Engineer: The surface our binder covers is a stretch of helices and neighbouring loops on a putative glutathione-dependent formaldehyde-activating enzyme from leotiomyceta. The binder is a 63-residue minibinder with two helices.

The target sequence is: MSLPLHPSLNNGITKGSANFSGGKLRCKCSSSPVEVTLAGNVAHNHACGCSKCWKPEGAIFSVIGVIPKEQVSVTANADKLYIVDESAAIQRHACSGCGVHLYGRIEKEHPFKGLDFVHTELSSEKGWQEPQFAAFVSSIIEQGFDPSKMDAVRAQFKSIGLETYDALNPPLMDAIASWTAQKAKI

The starting binder is: GLTAEEVRQRRRAQVRASAQRVIGRIMRKRVKEGNASPEETRELERRLRKFVEKMVDTVEGLN

Predicted structure:
Amino acid sequence: MSLPLHPSLNNGITKGSANFSGGKLRCKCSSSPVEVTLAGNVAHNHACGCSKCWKPEGAIFSVIGVIPKEQVSVTANADKLYIVDESAAIQRHACSGCGVHLYGRIEKEHPFKGLDFVHTELSSEKGWQEPQFAAFVSSIIEQGFDPSKMDAVRAQFKSIGLETYDALNPPLMDAIASWTAQKAKI
Amino acid sequence: GLTAEEVRQRRRAQVRASAQRVIGRIMRKRVKEGNASPEETRELERRLRKFVEKMVDTVEGLN
């Protein structure tokens, strides 16, 4: 029996297209949906167990891709967007009508400043980079997930080719460390 | 099973281990350049402690 990790993961991974050039995300409102246009593909697409990330109904994990903010434009119904938590590192913009997060953005002094965080399942286009790893995996325990099922969670990710991490994967951890070291003048 | 606090402590320990790997790379580079005085070494140690805690805070802020 498999766990409901995420609709994009539960039946295996659909591979992305190397020359994919972007598309549109839409919220789930039946009328006047927010539209966000992405002028390129995402990178570092991943499953995420963090408590702040939007998840579709029934999913244990979110799926989040990374894209430079210059490639992200709100192209319809921007007045429906609000920032979920202005004190957070990632400023998540959600639809006031349906609650879906259209993009997160880091504007503060931060190693990921200038990057946006998006959910490509909100797009009808095919070709987005497929999920590459799972991050903040043990964080689901903080949200009430049964700890005795964690070996099954990690095994299911492994079975679809995704390594699991309790923080981020090594390249992103190294990016944070390098920026932080430069900031501390070491 | 694991408590929420135990989960947080394990994640923090993993982040500290990642910081230590970066510290090792920085220290190898400085040995190669051969330019650290005792005063510079003490200042570096102070900055390394600050670096570790800043990295932990940064990663936890993404959770």
């Amino acid at each position: 029996m498999s766990l409901p990790l995420h609709p994009s993961l539960n039946n295996g991974i659909t591979k992305g297209s190397a020359n994919f050039s972007g598309g549109k995300l839409r919220c789930k409102c039946s009328s006047s949906p927010v539209e966000v246009t992405l002028a390129g593909n995402v990178a570092h697409n991943h499953a995420c167990g963090c408590s702040k990330c939007w998840k579709p109904e029934g999913a244990i994990f979110s799926v989040i891709g990374v894209i430079p903010k210059e490639q992200v434009s709100v192209t319809a119904n921007a007045d429906k967007l609000y920032i979920v938590d202005e004190s957070a590192a990632i400023q998540r913009h959600a639809c006031s009508g349906c609650g879906v997060h259209l993009y997160g953005r880091i504007e503060k002094e931060h190693p990921f400043k200038g990057l946006d965080f998006v959910h490509t399942e909100l797009s009808s286009e095919k070709g987005w980079q497929e999920p590459q790893f799972a991050a903040f995996v043990s964080s689901i325990i903080e949200q009430g997930f049964d700890p005795s099922k964690m070996d099954a969670v990690r095994a299911q990710f492994k079975s679809i080719g995704l390594e699991t991490y309790d923080a981020l994967n090594p390249p992103l951890m190294d990016a944070i460390a390098s920026w932080t070291a430069q900031k501390a003048k070491i | 099973g694991l408590t929420a606090e135990e989960v947080r402590q394990r994640r923090r320990a993993q982040v500290r281990a990642s910081a230590q790997r970066v510290i090792g790379r920085i220290m190898r580079k400085r040995v190669k350049e051969g330019n650290a005085s005792p005063e510079e070494t003490r200042e570096l140690e102070r900055r390394l402690r600050k670096f570790v805690e800043k990295m932990v805070d940064t990663v936890e802020g993404l959770n």

Analyst: Every structure and binding effect here is computed, not measured. Each step mutates the best binder so far, which we call the template.

Engineer: Would Q20W in helix 1, with N63Q at the binder's tail, be worth keeping?

Analyst: Not especially; predicted binding barely changes. Position 20 has no steady target contact either way. Q63 preserves the asparagine's contact with target F136 and hydrogen bond to S139, and also reaches C50. Ties and losses leave the template as it is.

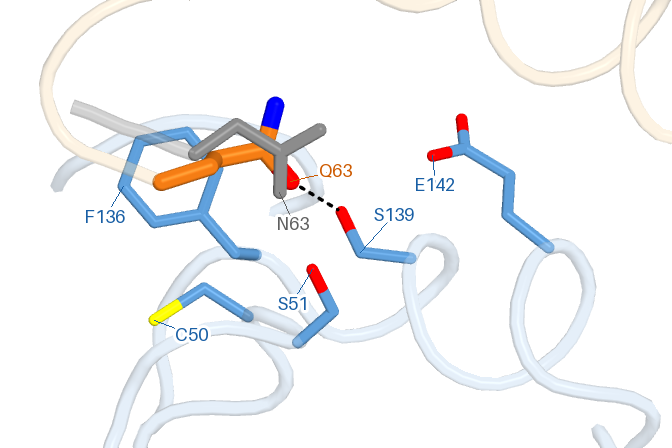
N63Q, with the old side chain gray, the new one orange, and target C50, F136 and S139 blue. Here and below, any dashes link polar atoms that lie close in one sampled model; a bond that most other predictions lack is treated as absent in the text.

Engineer: How do R21G in helix 1 and L62Y in helix 2 alter the interaction?

Analyst: It is predicted to be greatly diminished. Glycine removes a salt bridge to target D174. L62 nestles among target I90, H110, F112 and F136; tyrosine leaves I90, reaches L168 and I176, and hydrogen-bonds to H110. Either mutation could be responsible.

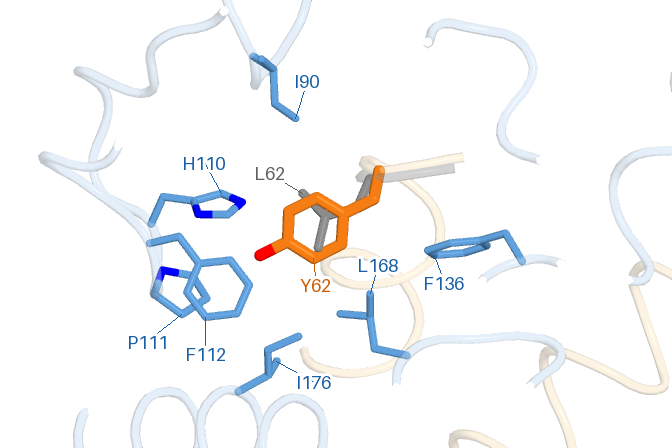
L62Y among target I90, H110, F112 and F136.

Engineer: Is R47Y, in helix 2, stronger or weaker than the template?

Analyst: Neither; predicted binding is equivalent. Arginine touches target I186 and hydrogen-bonds to the K185 backbone, while tyrosine makes no lasting contact. Those interactions appear dispensable.

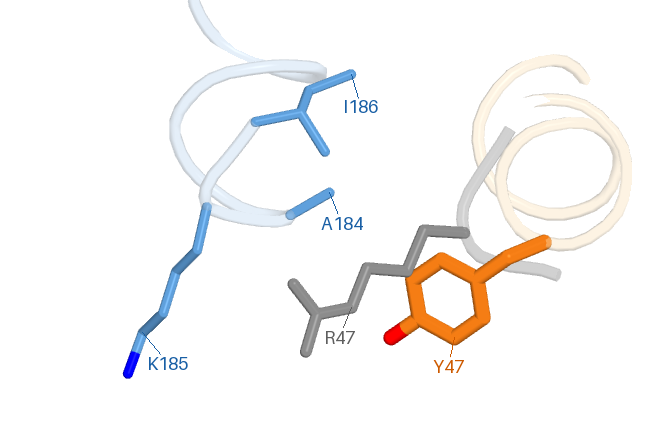
R47Y near target K185 and I186.

Engineer: Is a variant with R8H and R11L, both in helix 1, going to bind worse?

Analyst: No, about equally in the predictions. L11 stays against target F136 but gives up arginine's contacts with D166 and A167, hydrogen bond to S139 and salt bridge with E142. H8 hydrogen-bonds to target E142, which R8 only grazes, and may compensate.

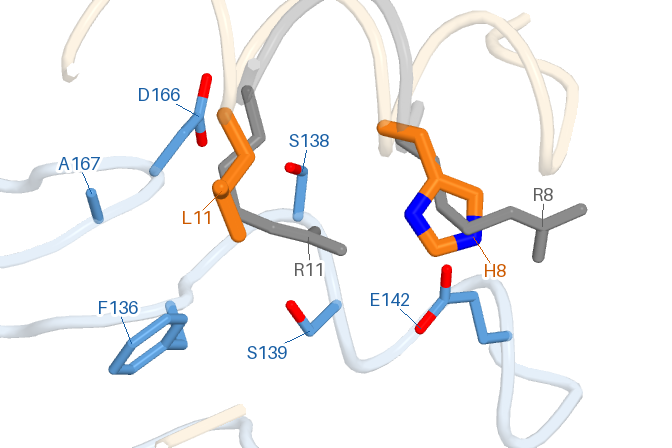
R8H and R11L beside target F136, S139 and E142.

Engineer: If we adopt N63W at the tail, does it earn its place?

Analyst: No, predicted binding declines sharply. Tryptophan touches target C50 and F136 but loses the S139 hydrogen bond. Binder L62 also loses contact with target F136, suggesting that the bulky ring disturbs its neighbour's fit.

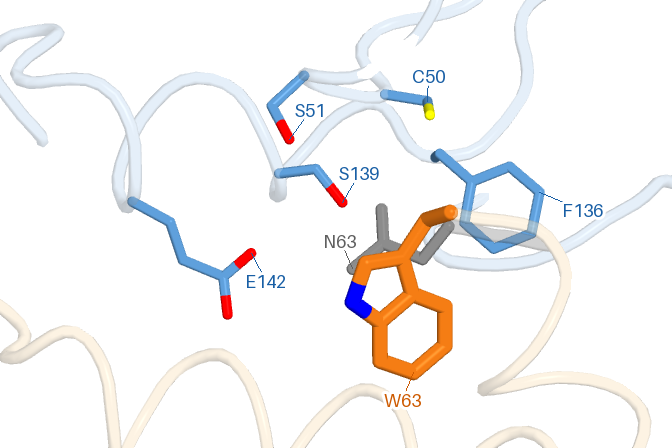
N63W beside target C50, F136 and S139.

Engineer: What does M55R, in helix 2, do to the interaction?

Analyst: It diminishes the modelled interaction. Methionine lies against target M173 and A177. Arginine touches target I176 and A177 and hydrogen-bonds to the M173 backbone, while binder R47 and F51 lose contacts. A charge probably suits this nonpolar helix face poorly.

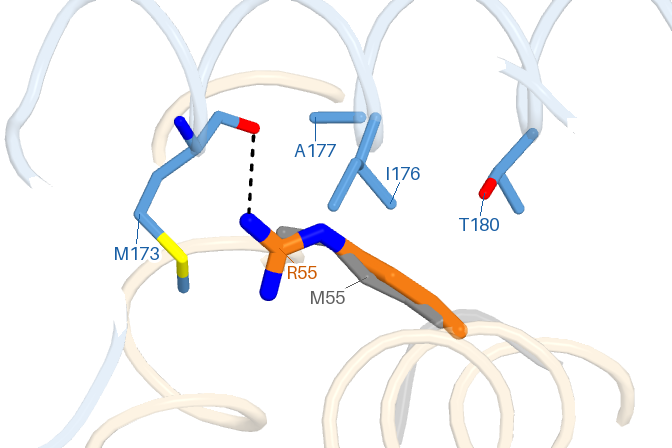
M55R against target M173, I176 and A177.

Engineer: Which better describes L62V, at the end of helix 2: stronger or weaker?

Analyst: A weaker binder, by prediction. Valine retains target I90 and F136 but no longer reaches H110 or F112. Both side chains are hydrophobic, so leucine's extra length seems to matter.

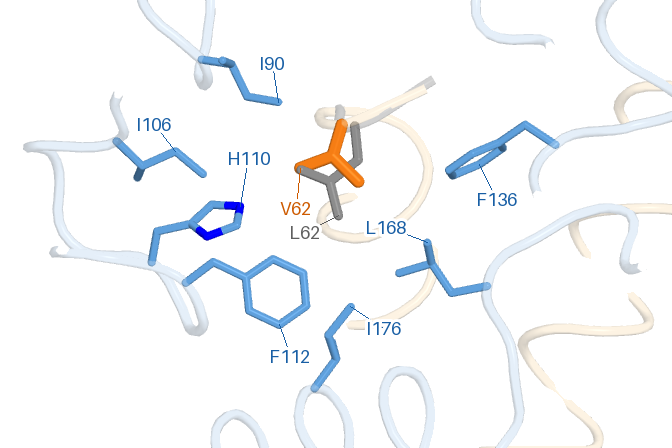
L62V among target I90, H110, F112 and F136.

Engineer: Does A4S, early in helix 1, bind worse?

Analyst: No, it is expected to bind about equally. Alanine and serine both rest against target E142, and the added hydroxyl brings no new interaction.

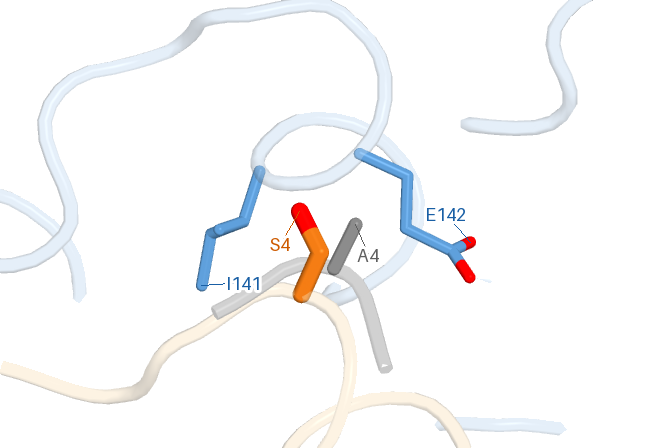
A4S near target I141 and E142.

Engineer: Would L2W in the opening loop, with V15D in helix 1, be worth adopting?

Analyst: No, computed binding declines. Either residue at position 2 only brushes target I141 and P147. V15 sits against target M173, whereas aspartate hardly reaches it or A167. Trading that hydrophobic contact for a charge is the likelier cause, though the mutations are not separated.

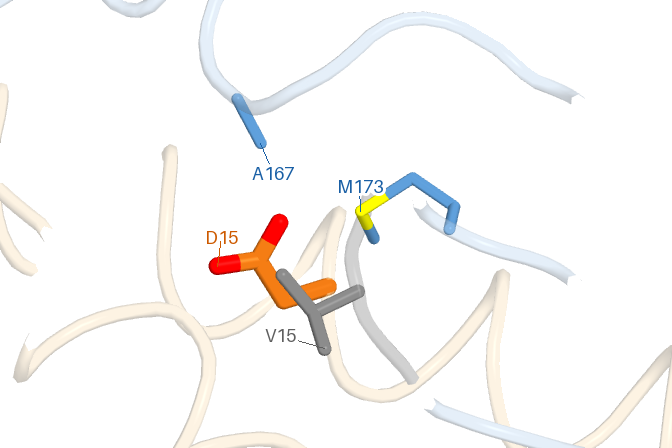
V15D near target A167 and M173.

Engineer: How does V59E, in helix 2, change the interaction?

Analyst: The predicted interaction is much diminished. Valine fits against target F136, M173 and I176. Glutamate leaves them and merely skims S51 and K52, and the binder shifts position. The hydrophobic patch probably cannot accommodate a buried carboxylate.

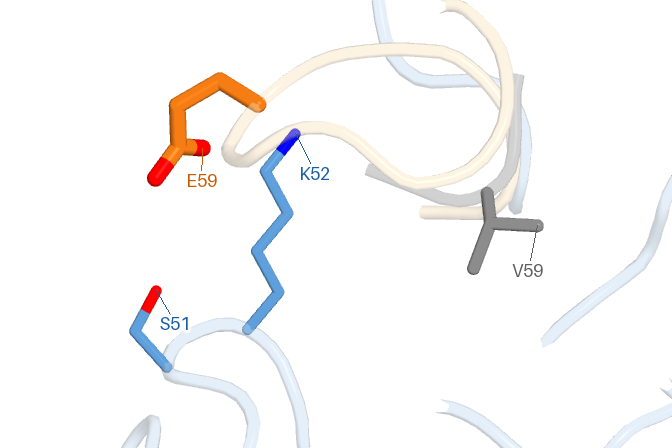
V59E near target S51 and K52, with the old binder laid onto the new pose.

Engineer: Does N63L at the tail make a stronger binder or a weaker one?

Analyst: Neither; modelled binding is equivalent. Leucine keeps target F136, adds C50 and loses the S139 hydrogen bond. That bond therefore looks optional, which supports bulk as the trouble with tryptophan.

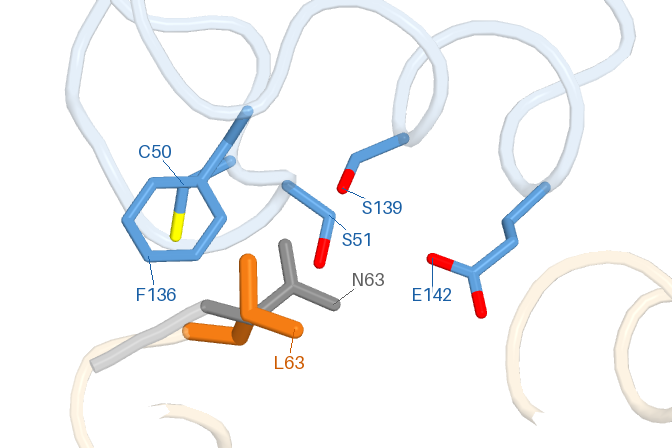
N63L beside target C50, F136 and S139.

Engineer: Is R47D, in helix 2, going to bind worse?

Analyst: No, predicted binding is about equal. Aspartate still touches target I186 but drops the hydrogen bond to the K185 backbone. This position seems to tolerate even a charge reversal.

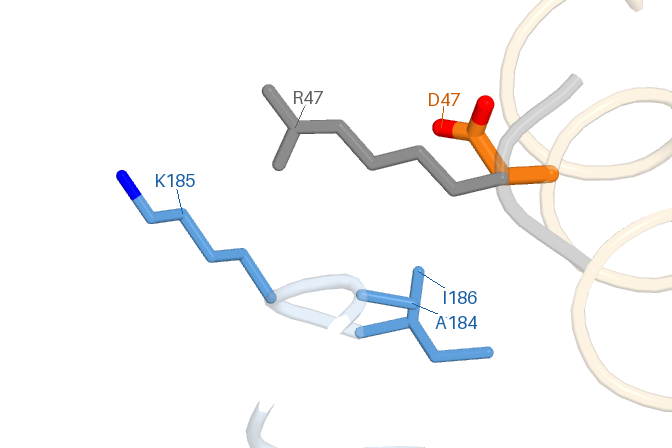
R47D near target K185 and I186.

Engineer: Is Q14F, in helix 1, worth keeping?

Analyst: Not especially; computed binding hardly moves. Glutamine hydrogen-bonds to target D166, while phenylalanine leans on A167 and M173 instead. The polar and nonpolar contacts may be an even trade.

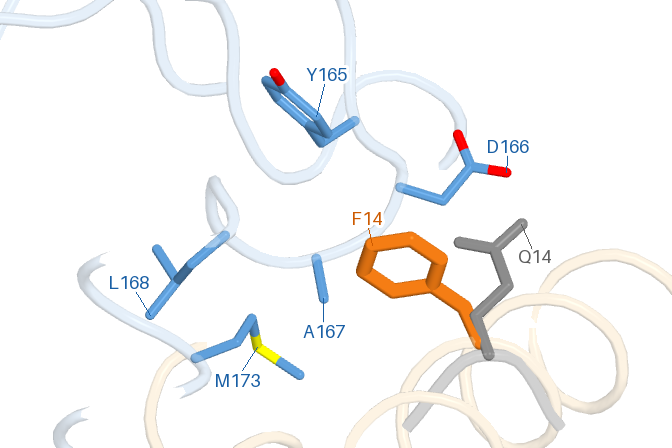
Q14F near target D166, A167 and M173.

Engineer: How do A4Y in helix 1 and M55I in helix 2 affect the interaction?

Analyst: It is diminished in the predictions. Position 4 keeps touching target E142. Isoleucine holds target A177 but exchanges M173 for T180. Its shorter, branched side chain may fit less well than flexible methionine, although A4Y could contribute.

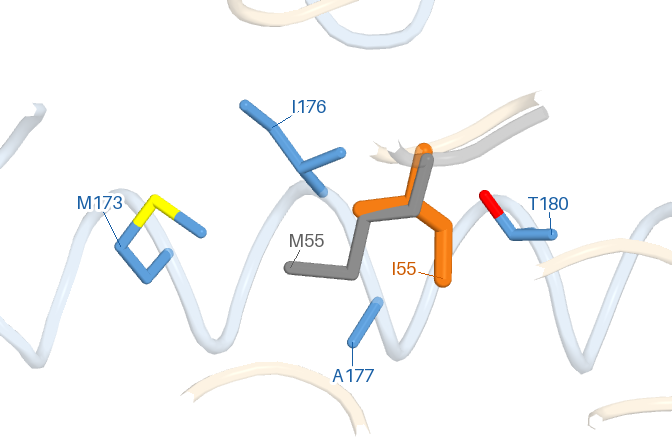
M55I near target M173, A177 and T180.

Engineer: With I26R and G34E, both in helix 1, is the binder stronger or weaker?

Analyst: Far stronger, by prediction, and both mutations enter the template. Position 26 moves from target I186 to A181, and position 34 has no steady target contact before or after. Binder I23 now meets target A177 and T180, and binder R8 forms a salt bridge with target E142, though Q14, L48 and F51 of the binder lose contacts. Arginine may reseat the helix, and replacing glycine may stabilise it, but neither can be credited alone.

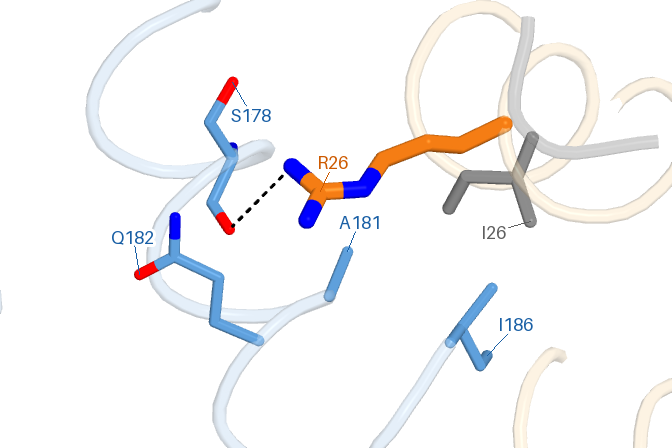
I26R near target A181 and I186.

Engineer: On this template, do R26G in helix 1 and L62W in helix 2 make binding worse?

Analyst: Yes, predicted binding is far worse. Glycine gives up target A181 and may loosen the helix. Tryptophan keeps target I90 and H110, hydrogen-bonding to the latter, but loses F112 and F136. As with tyrosine there, an accompanying glycine mutation obscures the cause.

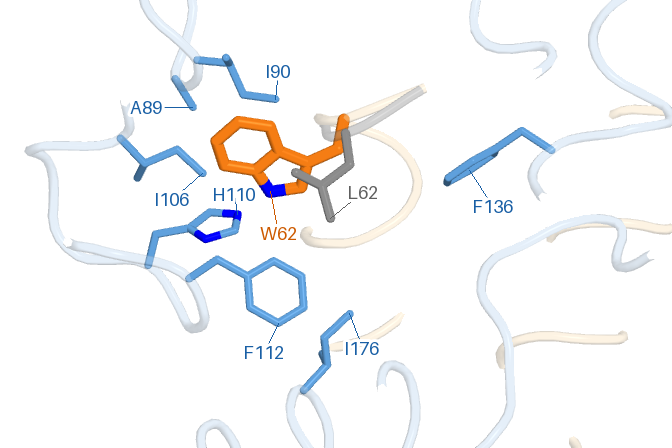
L62W among target I90, H110, F112 and F136.

Engineer: Would N63Q at the tail be worth adopting on its own?

Analyst: Not especially; expected binding barely changes, so the template keeps asparagine. Glutamine again preserves the target F136 contact and S139 hydrogen bond and adds C50. The binder's L62 backbone also gains a hydrogen bond to target R92, without evident benefit.

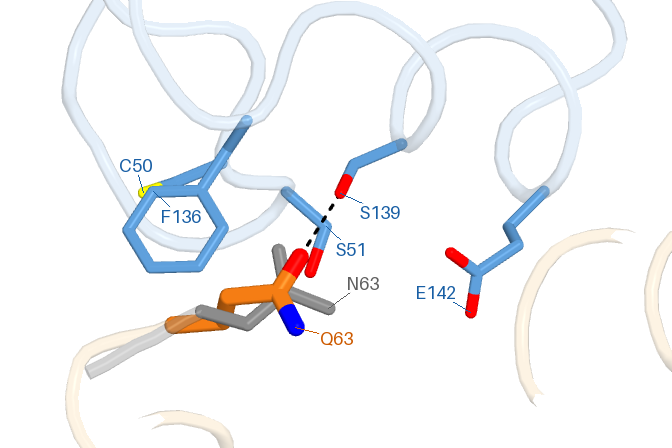
N63Q beside target C50, F136 and S139.

Engineer: How does F51A, in helix 2, alter the interaction?

Analyst: The predicted interaction is enhanced, and F51A joins the template. Phenylalanine lies against target T180, K183 and A184, while alanine only grazes T180, A184 and I186. However, binder R26 gains a hydrogen bond to the target's I186 backbone, and binder K54 meets target T180. Removing the ring may let these residues settle closer.

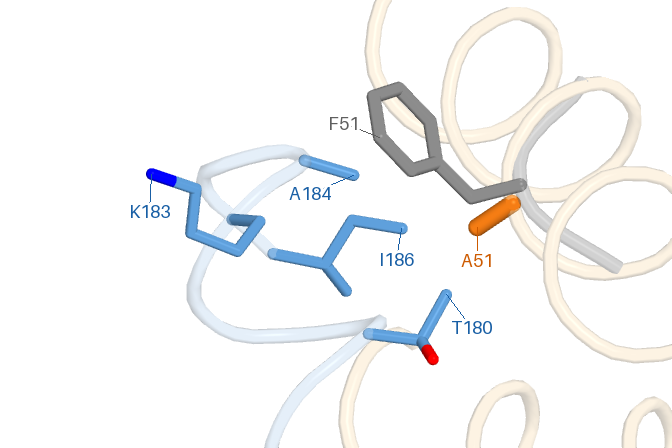
F51A near target T180, K183, A184 and I186.

Engineer: Which design is best overall?

Analyst: The one carrying I26R, G34E and F51A. Its interface is confidently modelled, and its predicted binding is far better than the starting binder's.

Its sequence is: GLTAEEVRQRRRAQVRASAQRVIGRRMRKRVKEENASPEETRELERRLRKAVEKMVDTVEGLN

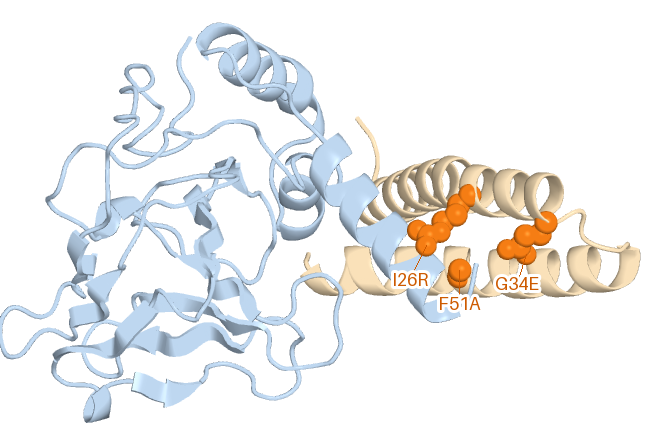
The final complex, with the target pale blue, the binder pale orange, and I26R, G34E and F51A as orange spheres.

Engineer: What does this target want from a binder?

Analyst: The predictions favor a well-fitted hydrophobic core. That means binder V59 against target F136, M173 and I176, binder L62 among target I90, H110, F112 and F136, and binder M55, probably with V15, covering target M173. Toward the target's C-terminal end, they favor binder R26 together with E34, and a small residue at 51 in that setting, with binder I23 lying along the target helix.

The binder's edges look more forgiving. Positions 4, 14 and 47 accept substitutions, as do 8 and 11 when changed together, and 63 takes asparagine, glutamine or leucine. The predictions disfavor charge at 55, 59 and probably 15, a shorter side chain at 62, and tryptophan at 63. Large aromatics at 62 and glycine at 21 or 26 are also suspect, though they appear only in combination.